Scientist: The target is a bacterial polymerase nucleotidyl transferase domain-containing protein, or possibly one domain of it: MFMPDTLTILRELKQLLQTHFHDDIQDVVLFGSQAAGSARKDSDYDVLIILNKDNYDWKYREHICHLIYELEIEYDILIDMHIISTYELAHTLRGAQPIFINAIRQGIYA

The starting design is a 79-residue minibinder: NPLTPREKEIILNTEEIILLIHAIVTAIKGFKELLAEAKAAGDKEEIERVLRDAIGPLKFLKTKLRETLEELLEAEAAQ

Predicted complex (target, then binder):
Amino acid sequence: MFMPDTLTILRELKQLLQTHFHDDIQDVVLFGSQAAGSARKDSDYDVLIILNKDNYDWKYREHICHLIYELEIEYDILIDMHIISTYELAHTLRGAQPIFINAIRQGIYA
Amino acid sequence: NPLTPREKEIILNTEEIILLIHAIVTAIKGFKELLAEAKAAGDKEEIERVLRDAIGPLKFLKTKLRETLEELLEAEAAQ
């Protein structure tokens, strides 16, 4: 089976999420060692999903997680999913955490 | 949101949450070893089962517990 590059997989993930959640999905961002090119064999893919949505709950996050399982199986990769909204980024202490700030500034965007 | 018929509330303190996170991290490490064995054997059904029924749900539960712990610690710091 032909394996597409990382950016193609990231764009496929964004497209899959937007098919189910439409304009709620603002960005899909790869960060961490896979984005920096320093990943060891079998390193997880750190992925940040930025939502354009005021409120969301754990069931909403679980639905996203289940769609991600399908790509993990298809491409034989492990994804560490992180989810944050534009509201949280702008208005909450969670949005100020370095993990999100660094991913947004230095990540590879789908 | 109201609970569905298959959901129940339980009360966990910070020590219990920390213990569960450690247990989940250990379980995920074990399932990653099983995943590696399944990949080496070319066993697609086992790869799917380990990801869908073990690693995925465990990572999701770990995230839930970690974020809950962070909220509790932030609330304590604000008092």

How does it sit?

Colleague: Every structure and outcome here is computed, and none is measured. The binder uses two helices. On the first, K32 forms a salt bridge with target D44, K32 and L35 rest on target L78, and K39 pairs with target D76. The second runs along a target helix, from I73 past Y69 to W58, and makes salt bridges with target E72, D80, R61 and R94.

Scientist: The first trial is K59->V, on helix 2. This binder lysine forms salt bridges with target E72 and D80 and a hydrogen bond to the backbone of I79. What happens?

Colleague: Predicted affinity is far lower, and no reliable pose emerges. Valine's short, uncharged side chain can supply none of those bonds, which probably leaves this acidic spot without a partner. The starting design remains the reference, the best so far and the base for the next swap.

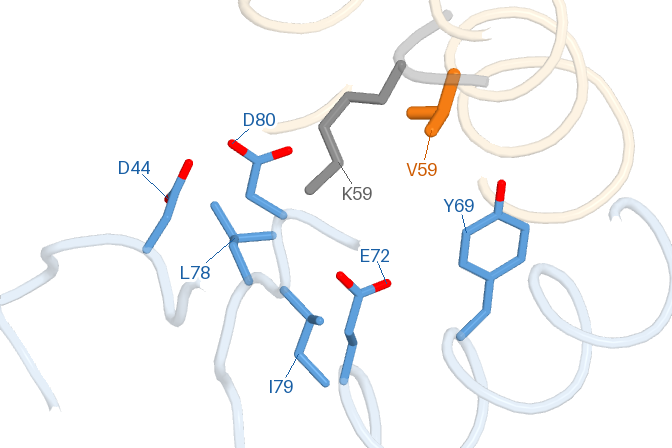
K59->V near target E72, I79 and D80, with the old side chain gray, the new one orange and target residues blue. These views use one predicted model apiece and draw its polar contacts as dashes; some don't hold up in repeat predictions, and the text doesn't count them.

Scientist: What about K44->R? That lysine, on binder helix 2, has no consistent contact with the target.

Colleague: The variant is predicted to bind better and becomes the reference. The arginine makes no consistent contact in this model either, so the contacts don't explain the gain.

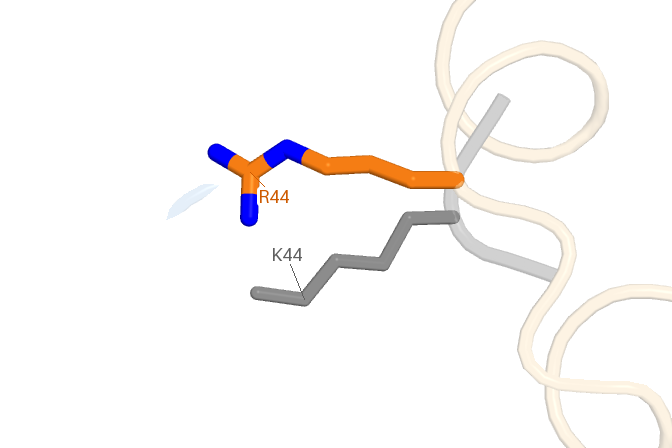
K44->R, with no target residue close enough to be drawn.

Scientist: Further along that helix, binder E70 only grazes target Q97. How does E70->R fare?

Colleague: Predicted affinity is about the same, so E70 stays. The arginine lies against Q97 and hydrogen-bonds to it, while binder R52 settles on target I73. Q97 is in a loop, and a bond there may be worth little more than the bonds to water it replaces.

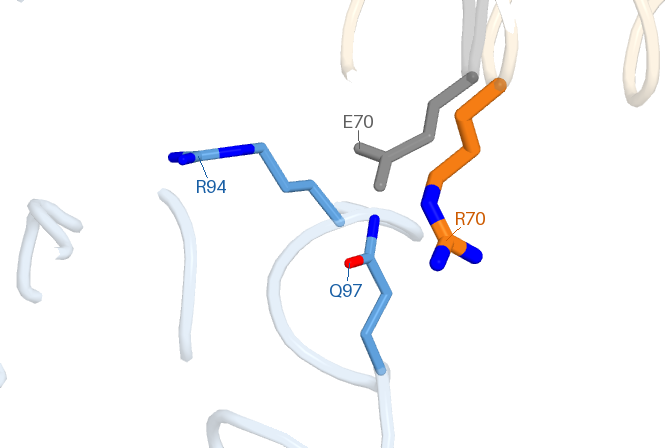
E70->R beside target R94 and Q97.

Scientist: Then L51->I, also on helix 2. In the reference, the leucine rests against target E72 and I73.

Colleague: That is predicted to strengthen binding greatly, and the reference now carries both K44->R and L51->I. The isoleucine keeps both contacts and adds target L78, which binder I55 now touches too. The two side chains are equal in size, but isoleucine branches closer to the backbone. That shape probably fits the hydrophobic surface of I73 and L78 more snugly.

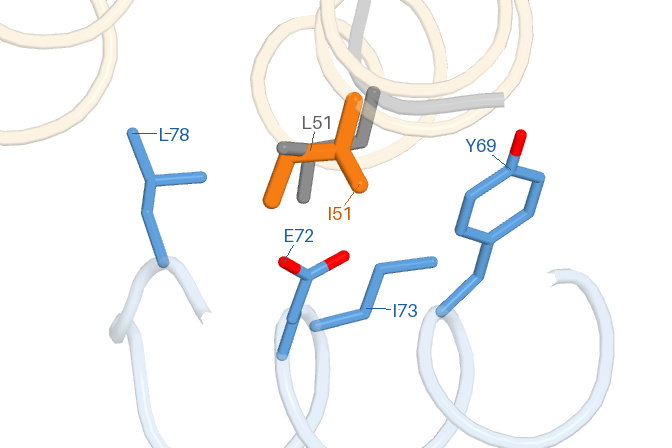
L51->I among target Y69, E72, I73 and L78.

Scientist: On helix 1, binder K39 lies against target D76. What does K39->P do?

Colleague: It is predicted to bind far worse, with no dependable placement on the target, and is dropped. Proline removes the positive charge beside the aspartate. It also lacks the backbone hydrogen that helical bonding needs, so it may distort the helix as well.

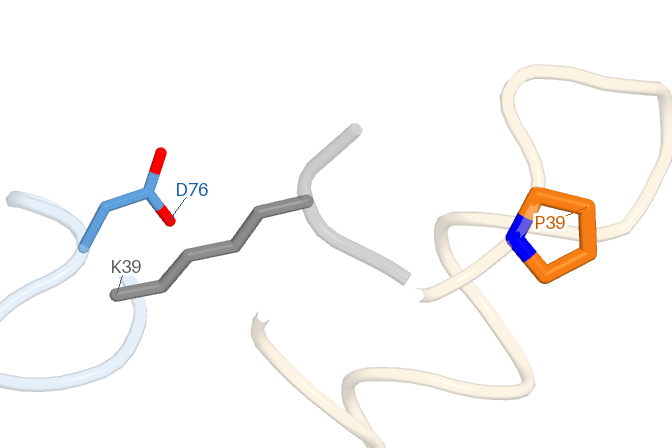
K39->P near target D76, with the variant laid onto the earlier design's pose.

Scientist: And K39->W, replacing the same lysine against D76?

Colleague: Again predicted affinity falls sharply and the pose is uncertain, so the lysine stays. Tryptophan can sit in a helix, so backbone distortion is unlikely to be the whole story here. Both swaps remove a flexible, positive side chain next to an acidic residue, and the large ring may also be hard to accommodate.

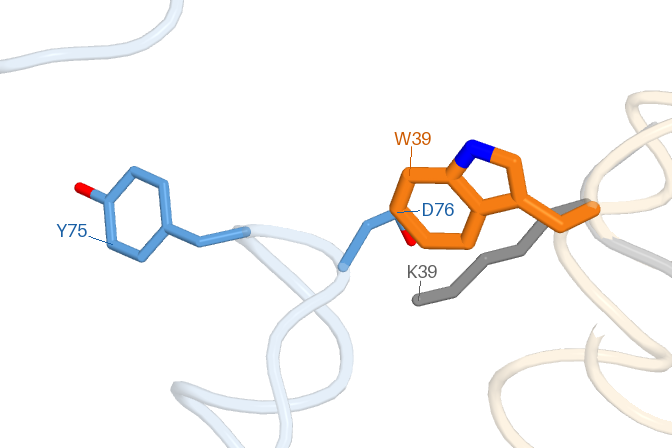
K39->W near target Y75 and D76, with the variant laid onto the earlier design's pose.

Scientist: Binder K62, on helix 2, makes no lasting contact with the target. What comes of K62->R?

Colleague: Predicted binding is essentially unchanged, and the swap isn't kept. The arginine does reach target D80 and form a salt bridge. Binder K59 already pairs with that aspartate in the reference, so a second positive partner may add little.

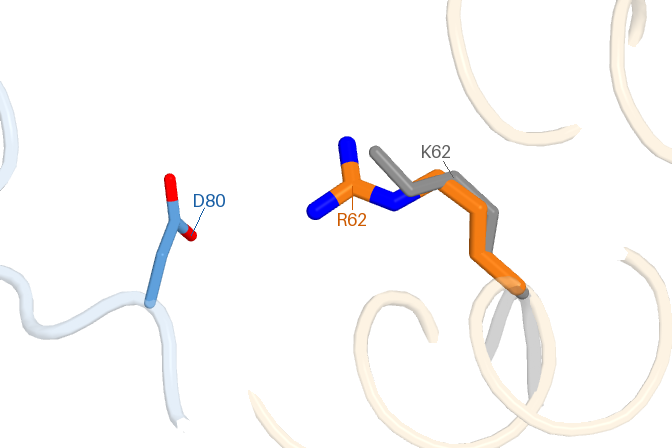
K62->R beside target D80.

Scientist: Next is R52->E. This helix 2 arginine just brushes target Y69 and I73.

Colleague: The swap is predicted to weaken binding severely, leaving no trustworthy pose, so R52 stays. Such light contacts hardly explain the loss. One possibility is the charge reversal, since nearby target E72, E74 and D76 could repel a glutamate.

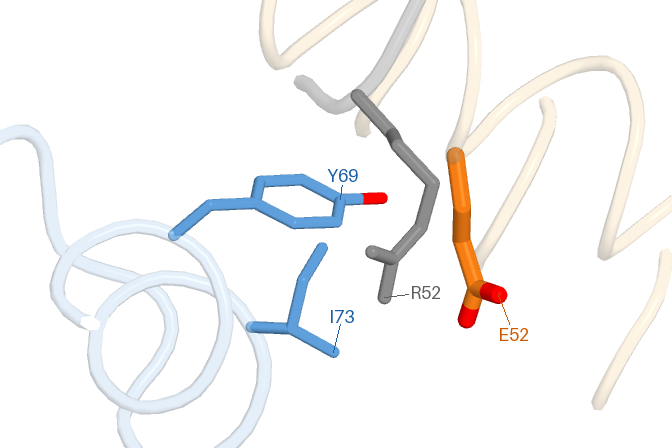
R52->E near target Y69 and I73.

Scientist: Back to the binder lysine against target D76. How does K39->R compare?

Colleague: Predicted affinity holds about level, and the reference keeps K39. The arginine rests on D76, forms a salt bridge with it and hydrogen-bonds to the backbones of target D76 and I77. Binder R52 also meets target I73. Alongside proline and tryptophan, this suggests that a long, positive side chain matters here, while extra bonds add little.

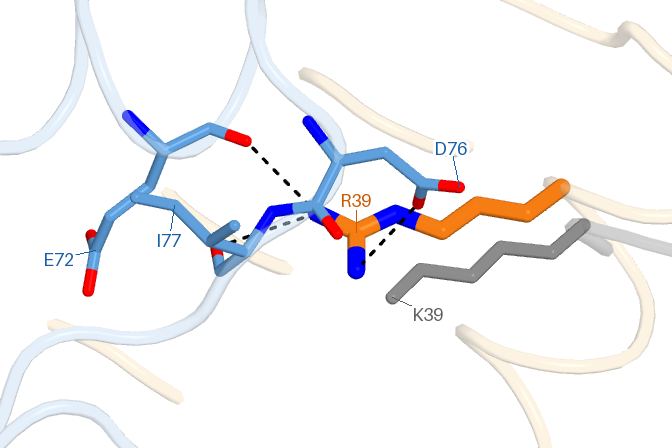
K39->R beside target E72, D76 and I77.

Scientist: What about E70->N, where the binder's glutamate skims target Q97?

Colleague: There is no real change in predicted binding, and it isn't adopted. Asparagine skims Q97 too, and binder R52 rests on target Y69. With negative, positive and neutral side chains faring alike, position 70 seems to contribute little.

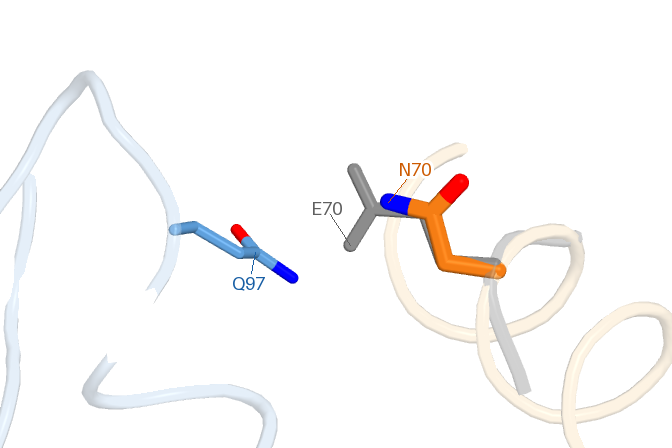
E70->N beside target Q97.

Scientist: Now K59->R, at the binder lysine that bonds to target E72, D80 and the I79 backbone.

Colleague: It is predicted to bind about as well as the reference, which stands. Arginine keeps the E72 salt bridge and the I79 hydrogen bond but loses D80, and binder R52 lies on target Y69. Given the valine result, the site appears to need reach and positive charge, though not necessarily both salt bridges.

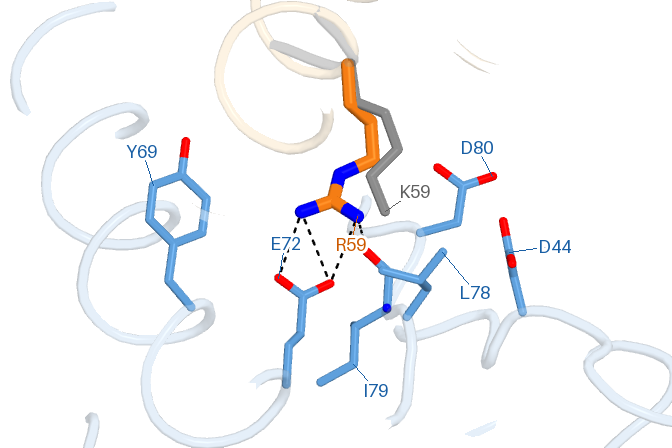
K59->R among target E72, I79 and D80.

Scientist: Binder E67, on helix 2, lies against target W58 and forms salt bridges with R61 and R94. What does E67->K give?

Colleague: Predicted affinity is lower, so the glutamate stays. Lysine still lies against W58, but it puts a positive charge close to both arginines. Trading attraction for repulsion is the likely cost. This end of the target site seems to prefer a negative partner.

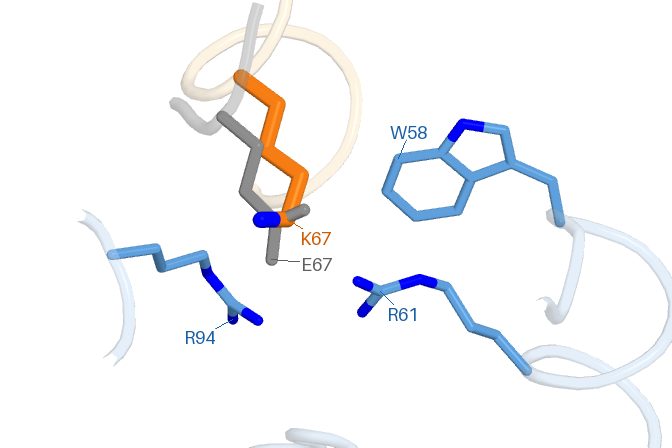
E67->K beside target W58, R61 and R94.

Scientist: And L35->V? That leucine, on binder helix 1, sits against target L78.

Colleague: The variant is predicted to bind much worse and is set aside. The binder takes a different pose, with the valine on target Y69. Valine is also hydrophobic, but it is a carbon shorter and less suited to helices, so it may be unable to hold the original packing at L78.

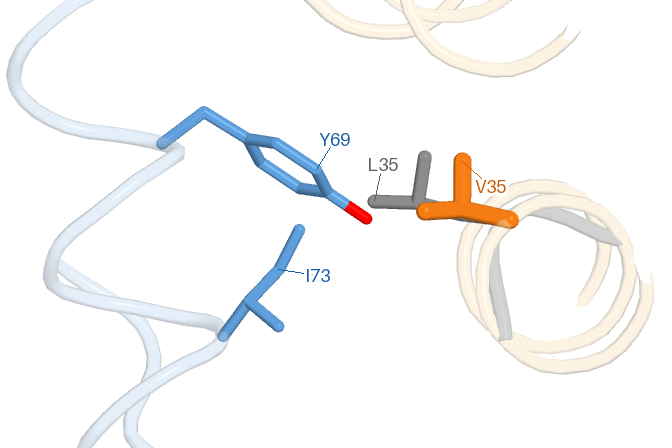
L35->V near target Y69 and I73, with the old binder laid onto the new pose.

Scientist: On helix 2, binder E48 leans on target I73. How about E48->L?

Colleague: Predicted affinity is much lower, with no convincing pose, so E48 remains. Leucine might seem a natural partner for isoleucine, and the contacts don't account for the drop. Perhaps the glutamate's carbon stem is enough to cover I73, while its charged tip suits the surrounding water or nearby binder arginines.

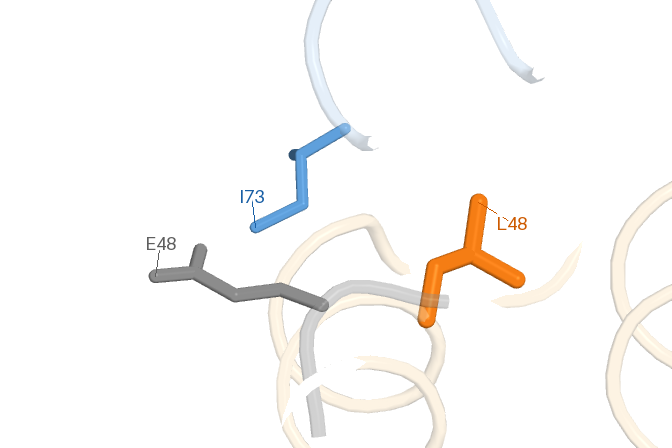
E48->L near target I73, with the variant laid onto the earlier design's pose.

Scientist: Binder F60, midway along helix 2, nestles among target W58, R61, E62 and C65. What does F60->Y do?

Colleague: It is predicted to weaken binding substantially and isn't carried forward. Tyrosine touches the same residues and even adds a hydrogen bond to the W58 backbone. Its only difference is a hydroxyl, which may crowd the pocket or give up more contact with water than the new bond repays.

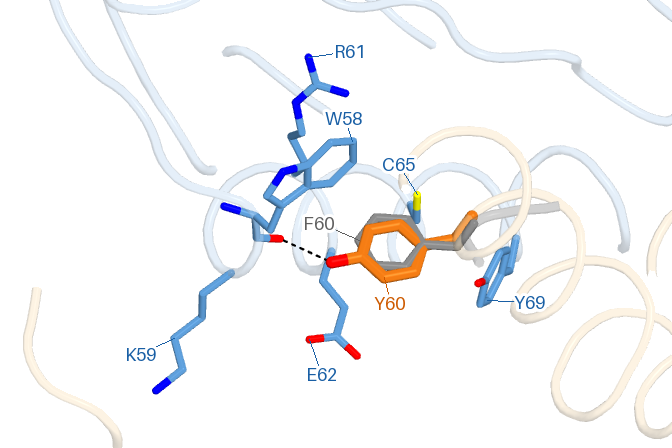
F60->Y among target W58, R61, E62 and C65.

Scientist: Then I51->Q, where the binder's isoleucine contacts target E72, I73 and L78.

Colleague: This is predicted to bind far worse, so I51 stays. Glutamine keeps L78 and hydrogen-bonds to the target's I77 backbone, but loses E72 and I73. Binder R52 gains contact with I73, while R44 loses a hydrogen bond that it makes to the I73 backbone in the current reference. A polar amide probably suits this hydrophobic patch poorly, and the leucine comparison suggests that shape counts too.

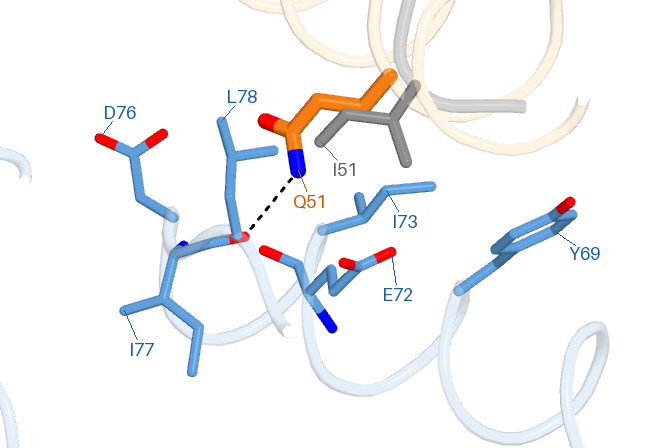
I51->Q among target E72, I73, I77 and L78.

Scientist: Binder I47, on helix 2, has only a glancing contact with target D76. And with I47->L?

Colleague: Predicted affinity is much the same, and the reference is unchanged. The leucine rests on target I73, which binder E48 and I51 already cover, so there may be little left to gain.

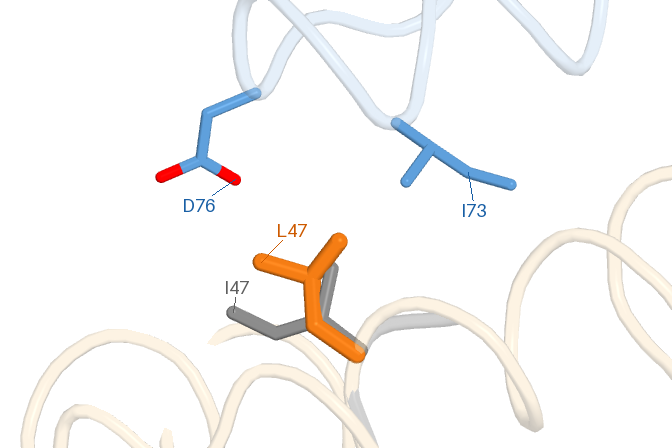
I47->L beside target I73 and D76.

Scientist: Which design comes out best overall?

Colleague: The one with K44->R + L51->I, which is predicted to bind far better than the start and has a confidently modelled interface. In it, binder R44 hydrogen-bonds to the target's I73 backbone and forms a salt bridge with D76, contacts it lacks when first introduced. The sequence is: NPLTPREKEIILNTEEIILLIHAIVTAIKGFKELLAEAKAAGDREEIERVIRDAIGPLKFLKTKLRETLEELLEAEAAQ

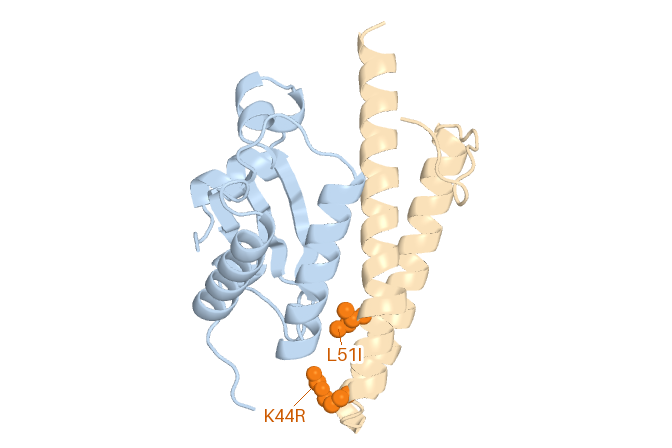
The whole final complex, with the target pale blue, the binder pale orange and the side chains that differ from the start as orange spheres.

Scientist: So what does this target want from a binder?

Colleague: The predictions favor closely fitted hydrophobic side chains at two places. Around target I73 and L78, that means isoleucine at binder position 51 and leucine at 35, with I55 alongside. Among target W58, R61, E62 and C65, it means phenylalanine at 60.

They also favor matched charges: lysine or arginine at binder 39 and 59, facing target D76 and E72, arginine at 44, and glutamate at 67, facing target R61 and R94. Binder E48 and R52 are best kept, though the reasons are less clear. Positions 47, 62 and 70 tolerate the swaps tried, with no predicted gain.

They argue against removing the positive charge at 39 or 59, reversing the charge at 52 or 67, shortening 35, putting leucine at 48, and adding polar groups at 51 or 60. An extra hydrogen bond or salt bridge is no guarantee of higher predicted affinity on this target.